# Swaps in a minibinder against a DUF3224 protein

A tryptophan on a β-strand, surrounded by a mix of nonpolar, polar and acidic residues, marks this site on a DUF3224 domain-containing protein from Alteromonadales. The binder is a helical, 91-residue minibinder. Every structure and outcome here is computed, with nothing measured experimentally.

Target sequence: MEHQGSFSIQKWDEDVLTERGEGVKTTQAIIKQAYEGAMAGGSEVAFLMSYQSSAQAVFTGFESFVGAINGLRGSVTFQHSGRFDNGIASSEFVSIPASTTGELSGKHITGRFTSGEAGIARYEISVSS

Starting design: RSYYEERAALAELQRKKAALAAEFEEMQREGATLDEVRALFRRAERVDAEVNELVKGSDGENFDDILDFKFEFIMFLGEIDEFRDEVRAAQ

Backbone model:
Amino acid sequence: MEHQGSFSIQKWDEDVLTERGEGVKTTQAIIKQAYEGAMAGGSEVAFLMSYQSSAQAVFTGFESFVGAINGLRGSVTFQHSGRFDNGIASSEFVSIPASTTGELSGKHITGRFTSGEAGIARYEISVSS
Amino acid sequence: RSYYEERAALAELQRKKAALAAEFEEMQREGATLDEVRALFRRAERVDAEVNELVKGSDGENFDDILDFKFEFIMFLGEIDEFRDEVRAAQ
């Protein structure tokens, strides 16, 4: 059973919500991702970003995934808590109860990712019932 | 936006970054006032806005290169942030 894989960024649309100068700002980022490995499919992510400086931020938001997880087809929403530091993003995420559909119904999924090369991240997941 | 238009836009932004980086390197060598560093940062922020528009409009063969440049530019802005803090602390 696979527990890991990668995703690539397919689209990144970020808009400033508030700005205080010198890189201190909040933004909304809408991101499309394509998954390979234990998760296979696509997702759309909506993050709220809080930048403490130009290259340092914390973020939170939701990811709507559609595809297969370990061959089980369905959809699920993940809640993220993460940070961005000098080009490296990392996050911990968990499935929202009752957001699973299809063969994913009744599954609980947790995971984490760390970006590596620009636009590509590696993730690990744990699936339970 | 065509493939070639995106390549031209990226190349222009790469040139703008190179010019800003040369100014920044001079400031690091020779010193700079806080106001001078802030002015450089504001110019870099305007280039960053152009980079973001290019990222937002890209969905083709150039997207990965454009996104890579965006992250490189973020790191450059971060370097300027650190230098500004050093100059501020020295006052």
């Amino acid at each position: 059973m696979e527990h890991q894989g990668s995703f690539s960024i397919q689209k990144w649309d970020e808009d400033v919500l508030t700005e205080r100068g010198e890189g201190v700002k909040t933004t909304q980022a809408i991101i499309k991702q394509a998954y390979e490995g234990a998760m296979a499919g696509g997702s759309e992510v909506a993050f709220l970003m809080s930048y403490q400086s130009s290259a340092q931020a914390v973020f939170t938001g939701f990811e709507s995934f559609v595809g297969a997880i370990n061959g089980l087809r369905g959809s699920v929403t993940f809640q993220h808590s993460g940070r961005f530091d000098n080009g490296i993003a990392s996050s911990e995420f968990v499935s929202i109860p009752a957001s699973t559909t299809g063969e994913l119904s009744g599954k609980h999924i947790t995971g984490r990712f760390t970006s590596g090369e620009a636009g590509i991240a590696r993730y690990e997941i744990s699936v339970s019932s | 936006r065509s493939y070639y238009e995106e390549r031209a836009a990226l190349a222009e932004l790469q040139r703008k970054k190179a010019a800003l980086a040369a100014e920044f390197e001079e400031m690091q060598r020779e010193g700079a006032t806080l106001d001078e560093v802030r002015a450089l940062f504001r110019r870099a922020e305007r280039v960053d806005a152009e980079v973001n528009e290019l990222v937002k409009g890209s969905d083709g063969e150039n997207f990965d290169d454009i996104l890579d440049f965006k992250f490189e530019f973020i790191m450059f802005l971060g370097e300027i942030d650190e230098f500004r803090d050093e100059v501020r602390a020295a006052q």

Binder helix 3 runs across target I9, W12 and F84 to the loop holding S54. Helix 2 also reaches the tryptophan, and both helices offer arginines to target E22. The starting design is the first running best.

## Trial 1: F63E/L67F/L77F

F63E/L67F/L77F is predicted to impair binding severely. On helix 3, F63 originally covers target I9, Q10 and K11, L67 meets target I9, and L77 rests on target S54. The variant cannot be placed reliably. Charge or extra bulk beside the isoleucine may be responsible, but no swap is isolated.

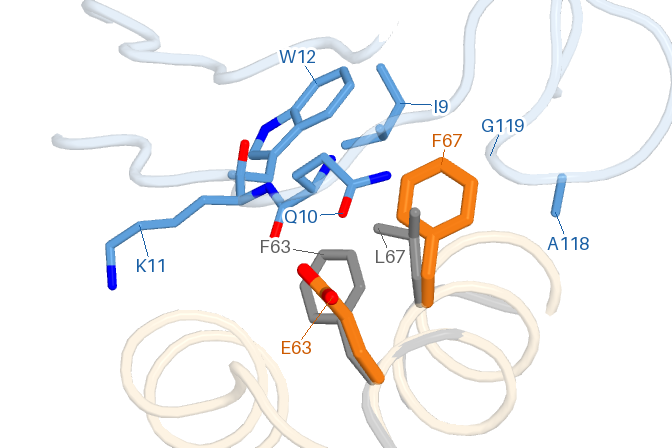
F63E and L67F overlaid on the earlier pose near target I9, Q10 and K11, with old side chains gray, new ones orange and target residues blue. Here and below, any dashes link polar atoms that lie close in one sampled model; the text counts only contacts that most of the models share.

## Trial 2: Y4E/M75D

Predicted affinity is far lower with Y4E/M75D. Position 4, on helix 1, has no stable target contact either way. On helix 3, M75 lies against target N86, which aspartate only grazes. Binder K70 gains target W12, but R84 loses its salt bridge to target E22. A short acid may be a poor substitute for methionine's reach.

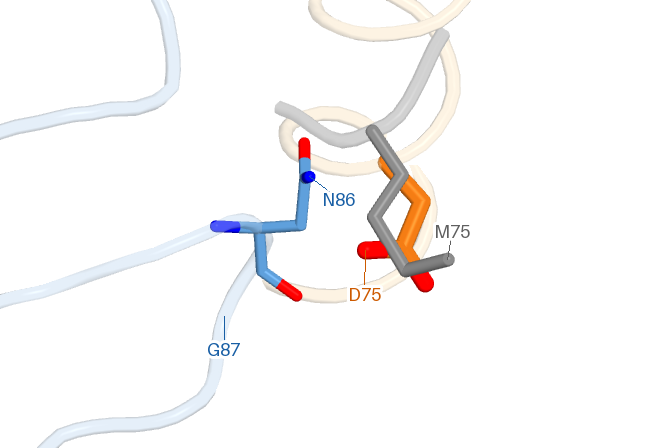
M75D beside target N86 and G87.

## Trial 3: L67I/F71H/M75K

L67I/F71H/M75K is expected to hurt badly. These successive turns of helix 3 originally touch target I9 (L67), W12, F84 and A118 (F71), and N86 (M75). No dependable pose emerges afterwards, perhaps because histidine and lysine make a nonpolar stripe too polar.

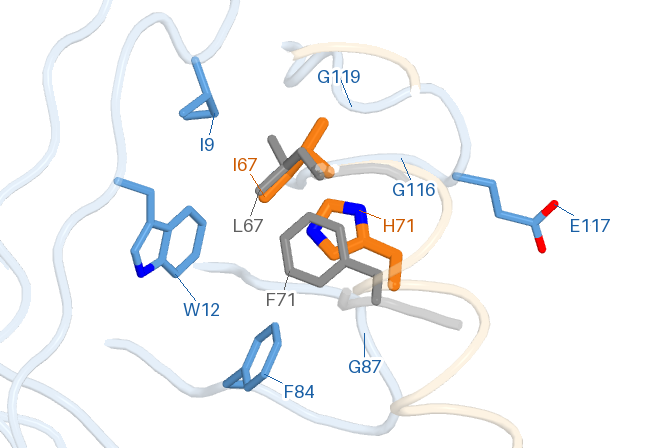
F71H and L67I near target I9, W12 and F84.

## Trial 4: G78N/R84Y

G78N/R84Y is predicted to weaken binding greatly. On helix 3, G78 skims target S54 and A55, and R84 forms a salt bridge with target E22. The new placement is uncertain. Tyrosine cannot supply the charge, and asparagine may crowd the target loop.

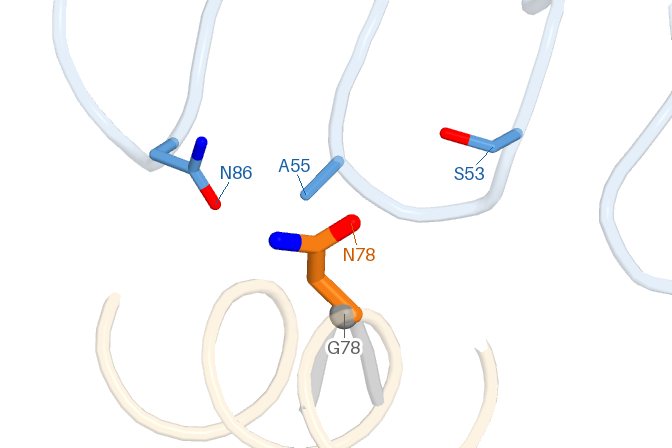
G78N overlaid on the earlier pose near target S53, A55 and N86.

## Trial 5: F71M/R84K

With F71M/R84K, predicted affinity is much lower. Methionine keeps target W12 but gives up target F84 and A118, while lysine lets go of target E22. Binder D81 also loses its hydrogen bonds to target S54, although E45 and I74 gain contacts. A broad ring may span the target's aromatic residues better than a flexible chain.

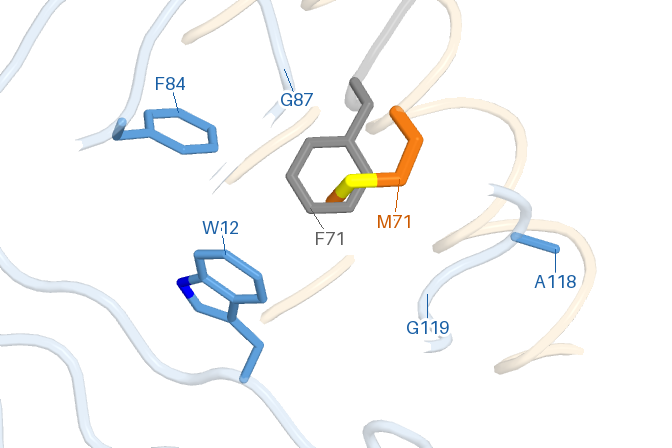
F71M among target W12, F84 and A118.

## Trial 6: R38K/K56Q

R38K/K56Q is predicted to impair binding sharply. Both sit on helix 2. K38 preserves the salt bridge to target E22. Q56 stays against target D13 and adds a backbone hydrogen bond to target K11, but the bridge to target D15 disappears. The lost charge is a plausible cause, though R38K may contribute.

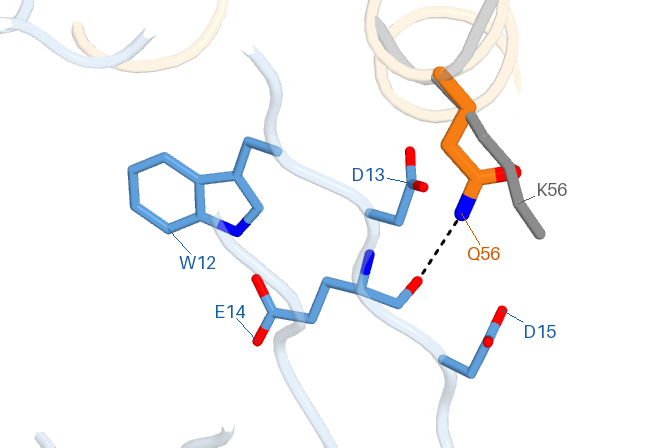
K56Q beside target D13, E14 and D15.

## Trial 7: K56V/L67Y

Binding is predicted to be far weaker with K56V/L67Y. Valine removes the charge that pairs with target D15, and tyrosine puts a larger, more polar group where leucine meets target I9. Either could matter, and there is no trustworthy pose to separate them.

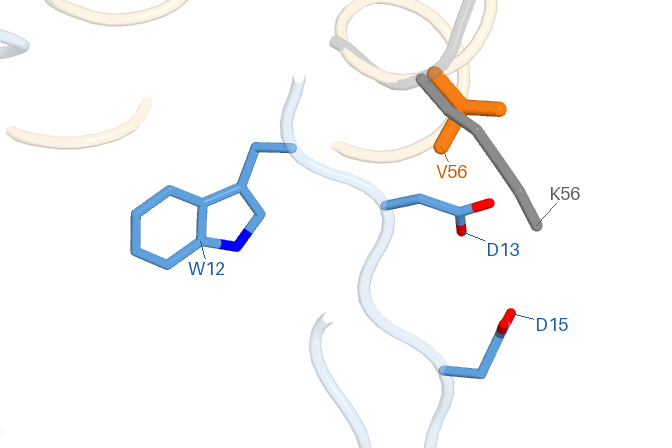
K56V overlaid on the earlier pose near target W12, D13 and D15.

## Trial 8: E45R/K56L/D64V

E45R/K56L/D64V is expected to hurt a great deal. Beforehand, E45 on helix 2 sits near the like-charged target E19, K56 pairs with target D15, and D64 on helix 3 brushes target I9. The variant's placement is unresolved. Any relief of repulsion seems outweighed, possibly by losing the lysine again.

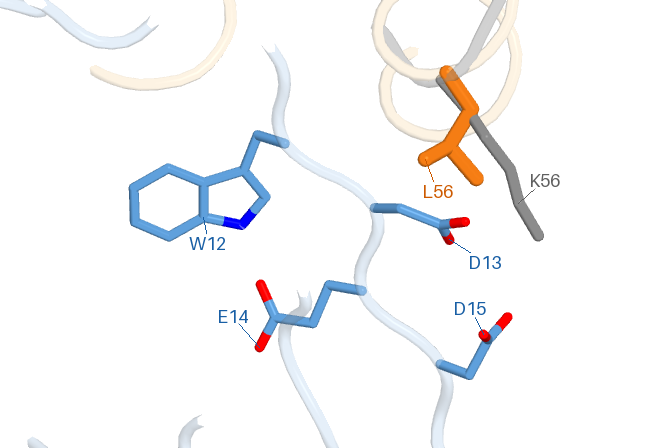
K56L overlaid on the earlier pose near target D13 and D15.

## Trial 9: I74Q

I74Q is predicted to improve binding. This helix 3 isoleucine lies against target A55 and F84. Glutamine keeps the phenylalanine contact and hydrogen-bonds to the backbone of target S54, while binder K70 gains packing with target W12 and a salt bridge to target E14. An amide seems to suit this border between aromatic and polar surface. I74Q enters the running best.

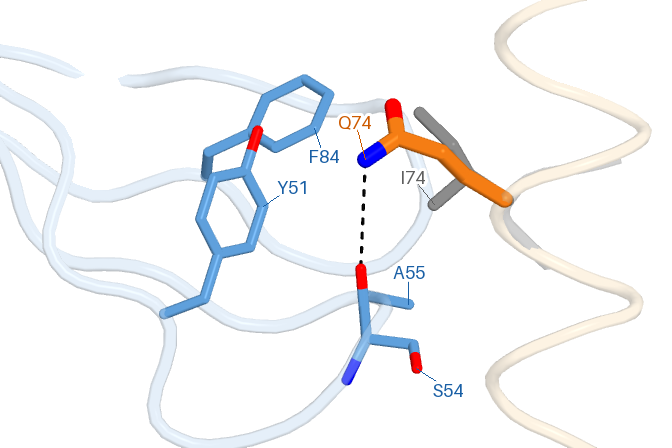
I74Q among target Y51, S54, A55 and F84.

## Trial 10: F63G

F63G alone is predicted to weaken binding drastically. Glycine retains none of the ring's packing across target I9, Q10 and K11. The binder shifts, with R38 and F41 leaving target E22 and E45 reaching target S54. The ring appears to anchor the whole pose.

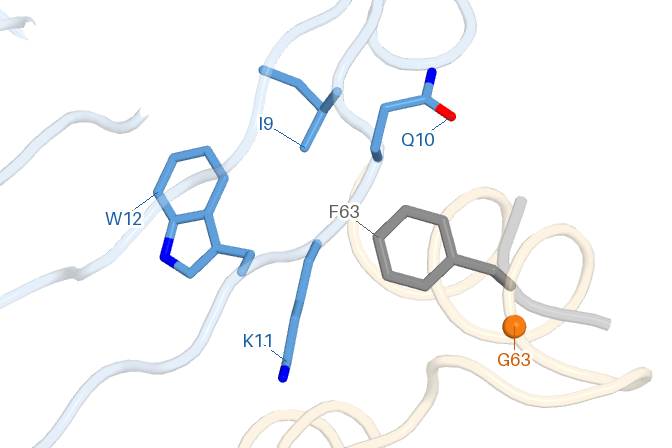
F63G beside target I9, Q10 and K11.

## Trial 11: F63M/L67M

Predicted affinity is lower for F63M/L67M. The target partners are unchanged: I9, Q10 and K11 for M63, and I9 and W12 for M67. Elsewhere, new hydrogen bonds form, but binder R38 and K70 lose their salt bridges. Flexible methionines may hold the helix less precisely.

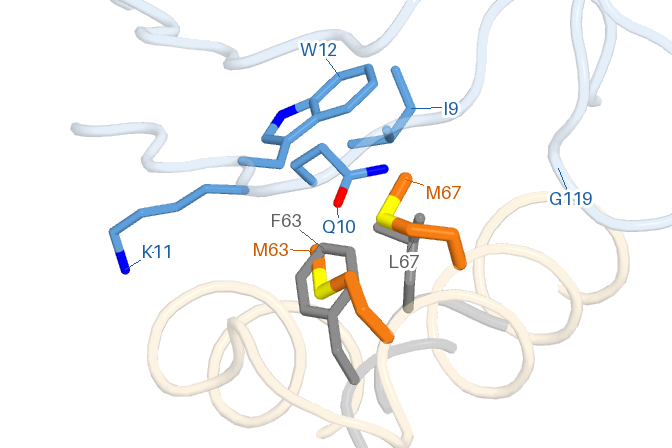
F63M and L67M along target I9, Q10, K11 and W12.

## Trial 12: D81H

D81H is expected to hurt severely. This helix 3 aspartate hydrogen-bonds to both the backbone and side chain of target S54, whereas histidine merely leans on target S53. Binder Q74 loses its bond to target S54 too. A carboxylate probably matches the loop's hydrogen-bond donors better.

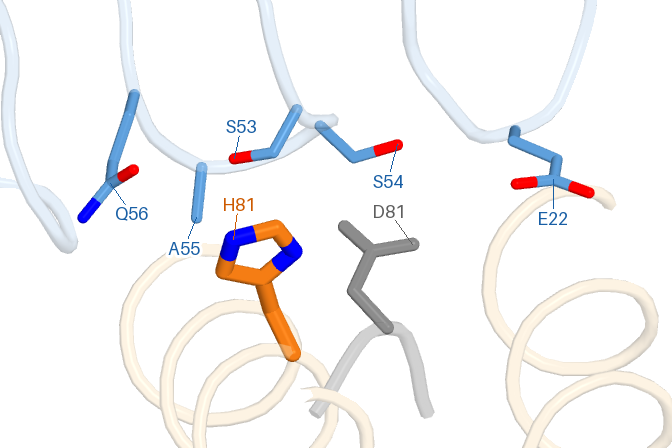
D81H near target S53, S54 and A55.

## Trial 13: F63L/L77D

F63L/L77D gives far lower predicted affinity. Leucine reaches only target Q10, dropping I9 and K11. D77 still touches target S54, but binder Q74 no longer bonds to that serine. Reduced strand coverage is a likely factor, though the added acid may share the blame.

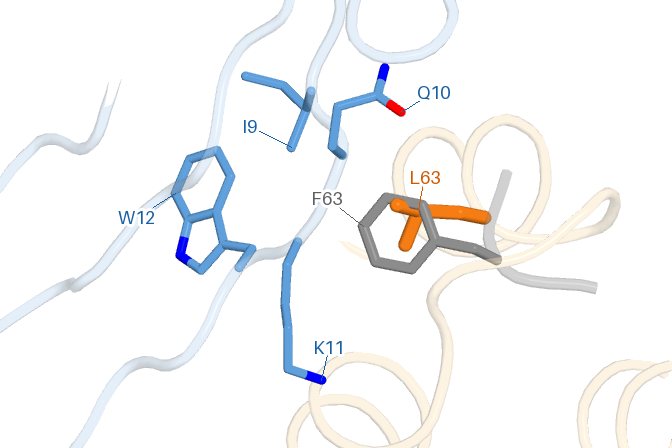
F63L beside target I9, Q10 and K11.

## Trial 14: D64Y/D81E

D64Y/D81E is predicted to strengthen binding. Where D64 has no lasting contact, tyrosine lies against target I9 and G119 and hydrogen-bonds to target Q10 and the I9 backbone. E81 keeps the bonds to target S54 and adds packing on S53 and S54. Binder Q74 loses its bond to that loop, and R84 trades its salt bridge with target E22 for a bond to its backbone. Either larger side chain could help by covering more surface, and both join the running best.

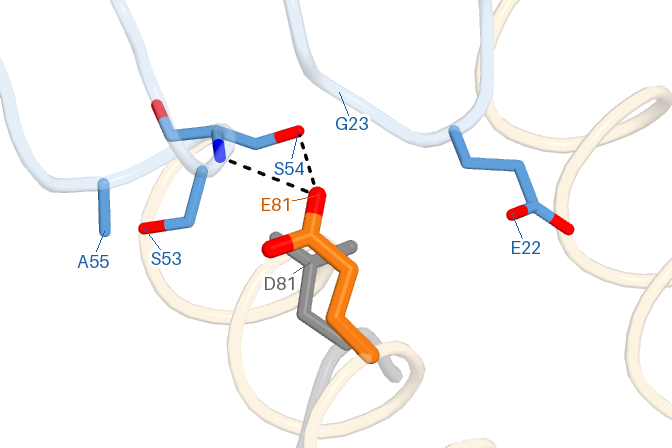
D81E near target E22, S53 and S54.

## Trial 15: R1M

R1M leaves predicted affinity about the same. Neither residue at the binder's N-terminus engages the target consistently, and the swap is not kept.

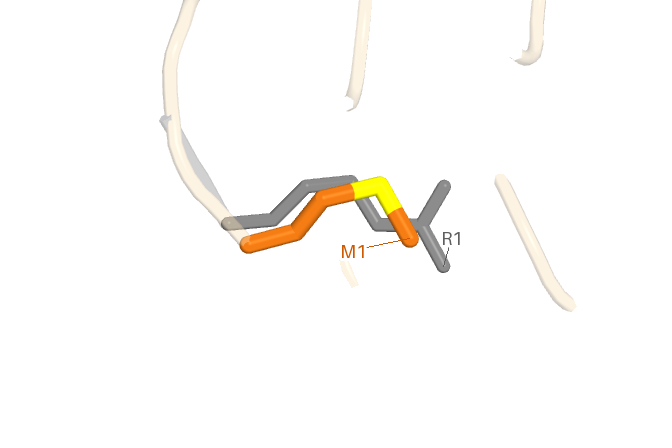
R1M, with no target residue close enough to draw.

## Trial 16: R1M/F24L/D48E

Predicted affinity is higher with R1M/F24L/D48E. Position 1 and position 24, on helix 1, have no stable target contacts before or after. On helix 2, either acid at 48 pairs with target K25. Binder Q74 gains packing against target A55, but the contacts do not clearly explain the result. All three swaps carry forward.

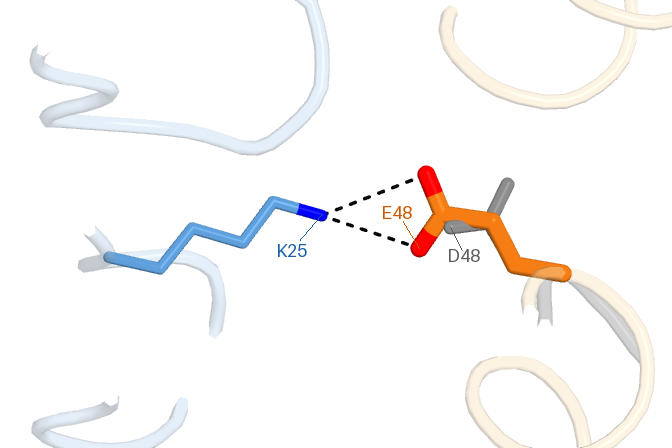
D48E beside target K25.

## Trial 17: Q74I/M75D/R88K

Q74I/M75D/R88K is predicted to impair binding. By now Q74 hydrogen-bonds to target Y51, a bond isoleucine forfeits while touching target A55 and F84. D75 loses target N86, and K88, late in helix 3, loses arginine's salt bridge to target E22. Each swap removes something, so the cost cannot be assigned.

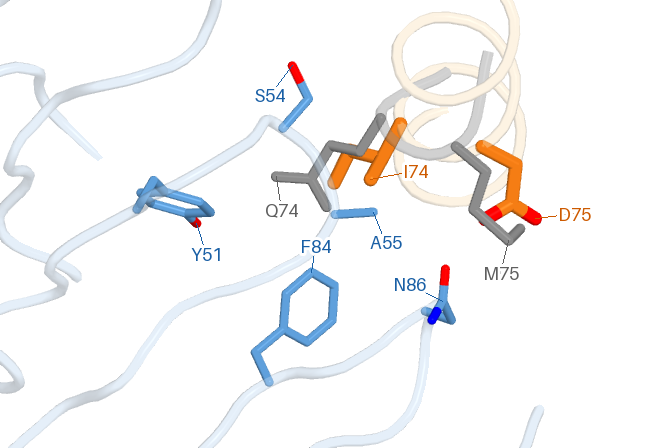
Q74I and M75D near target Y51, A55, F84 and N86.

## Trial 18: L67Q

L67Q is expected to hurt. Leucine spans target I9 and W12, while glutamine holds only the tryptophan. Binder Y64 and Q74 also lose packing against target I9 and A55, respectively. This spot seems to prefer a nonpolar side chain.

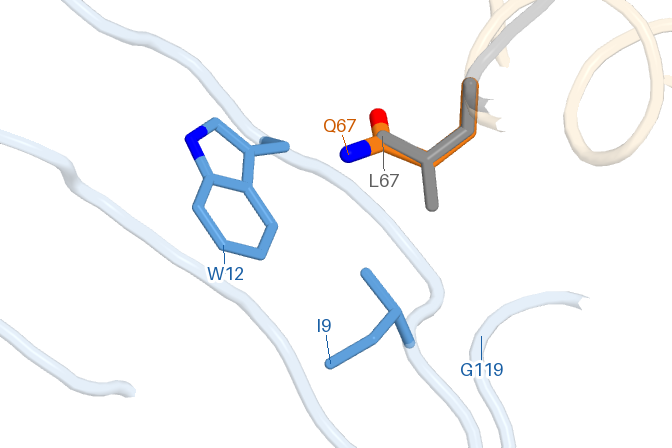
L67Q near target I9, W12 and G119.

## Trial 19: N52Q/Y64D/Q74I

Binding is predicted to weaken with N52Q/Y64D/Q74I. Position 52, on helix 2, only grazes target E14 in either form. Aspartate at 64 gives up tyrosine's packing and hydrogen bonds around target I9 and Q10, and I74 cannot bond to target Y51. The two reversions are the likelier causes.

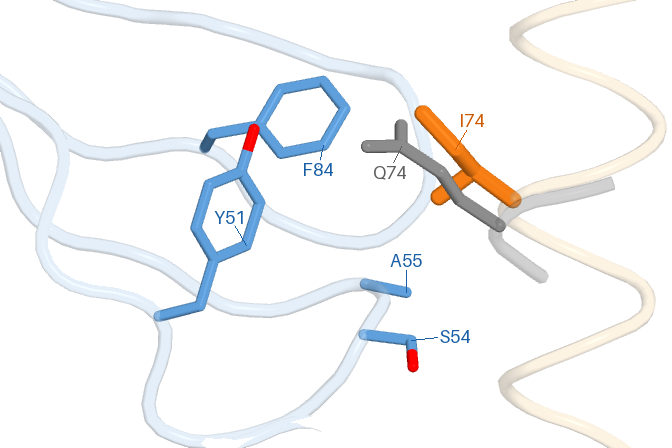
Q74I among target Y51, A55 and F84.

## The final design

The overall best comes from trial 16 and carries R1M/F24L/D48E/D64Y/I74Q/D81E. Its predicted affinity is far higher than the starting design's, and its interface is modelled with confidence.

Final sequence: MSYYEERAALAELQRKKAALAAELEEMQREGATLDEVRALFRRAERVEAEVNELVKGSDGENFYDILDFKFEFQMFLGEIEEFRDEVRAAQ

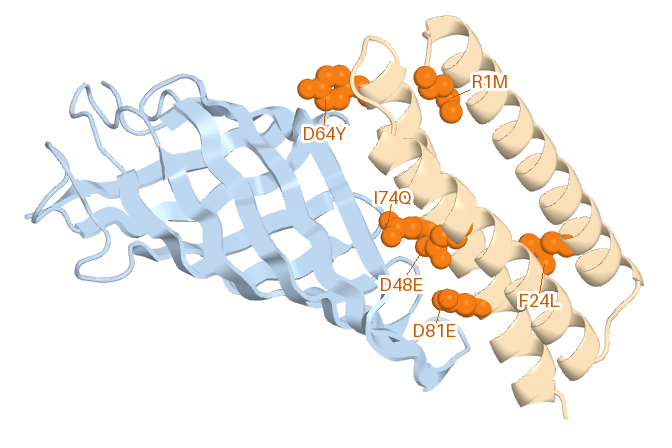
The final complex, with the target pale blue, the binder pale orange and side chains that differ from the start as orange spheres.

## What this target wants

The predictions favor a nonpolar stripe on binder helix 3: phenylalanine at 63 over target I9 to K11, and leucine at 67 between target I9 and W12. Combined swaps also suggest keeping F71 against target W12 and F84, and M75 against target N86.

Around that stripe they favor hydrogen bonding, with glutamine at 74 near target Y51 and S54, and an acid at 81 for target S54. Tyrosine at 64 extends the interface, although its predicted benefit is never isolated.

Opposite charges line the rim: binder K56 with target D15, K70 with target E14, E48 with target K25, and arginines 38, 84 and 88 around target E22. Their individual worth is untested, but every variant replacing K56 or one of those arginines has lower predicted affinity.

The predictions argue against shrinking F63, making the stripe polar, putting histidine at 81, or removing positive charge opposite the target's acids.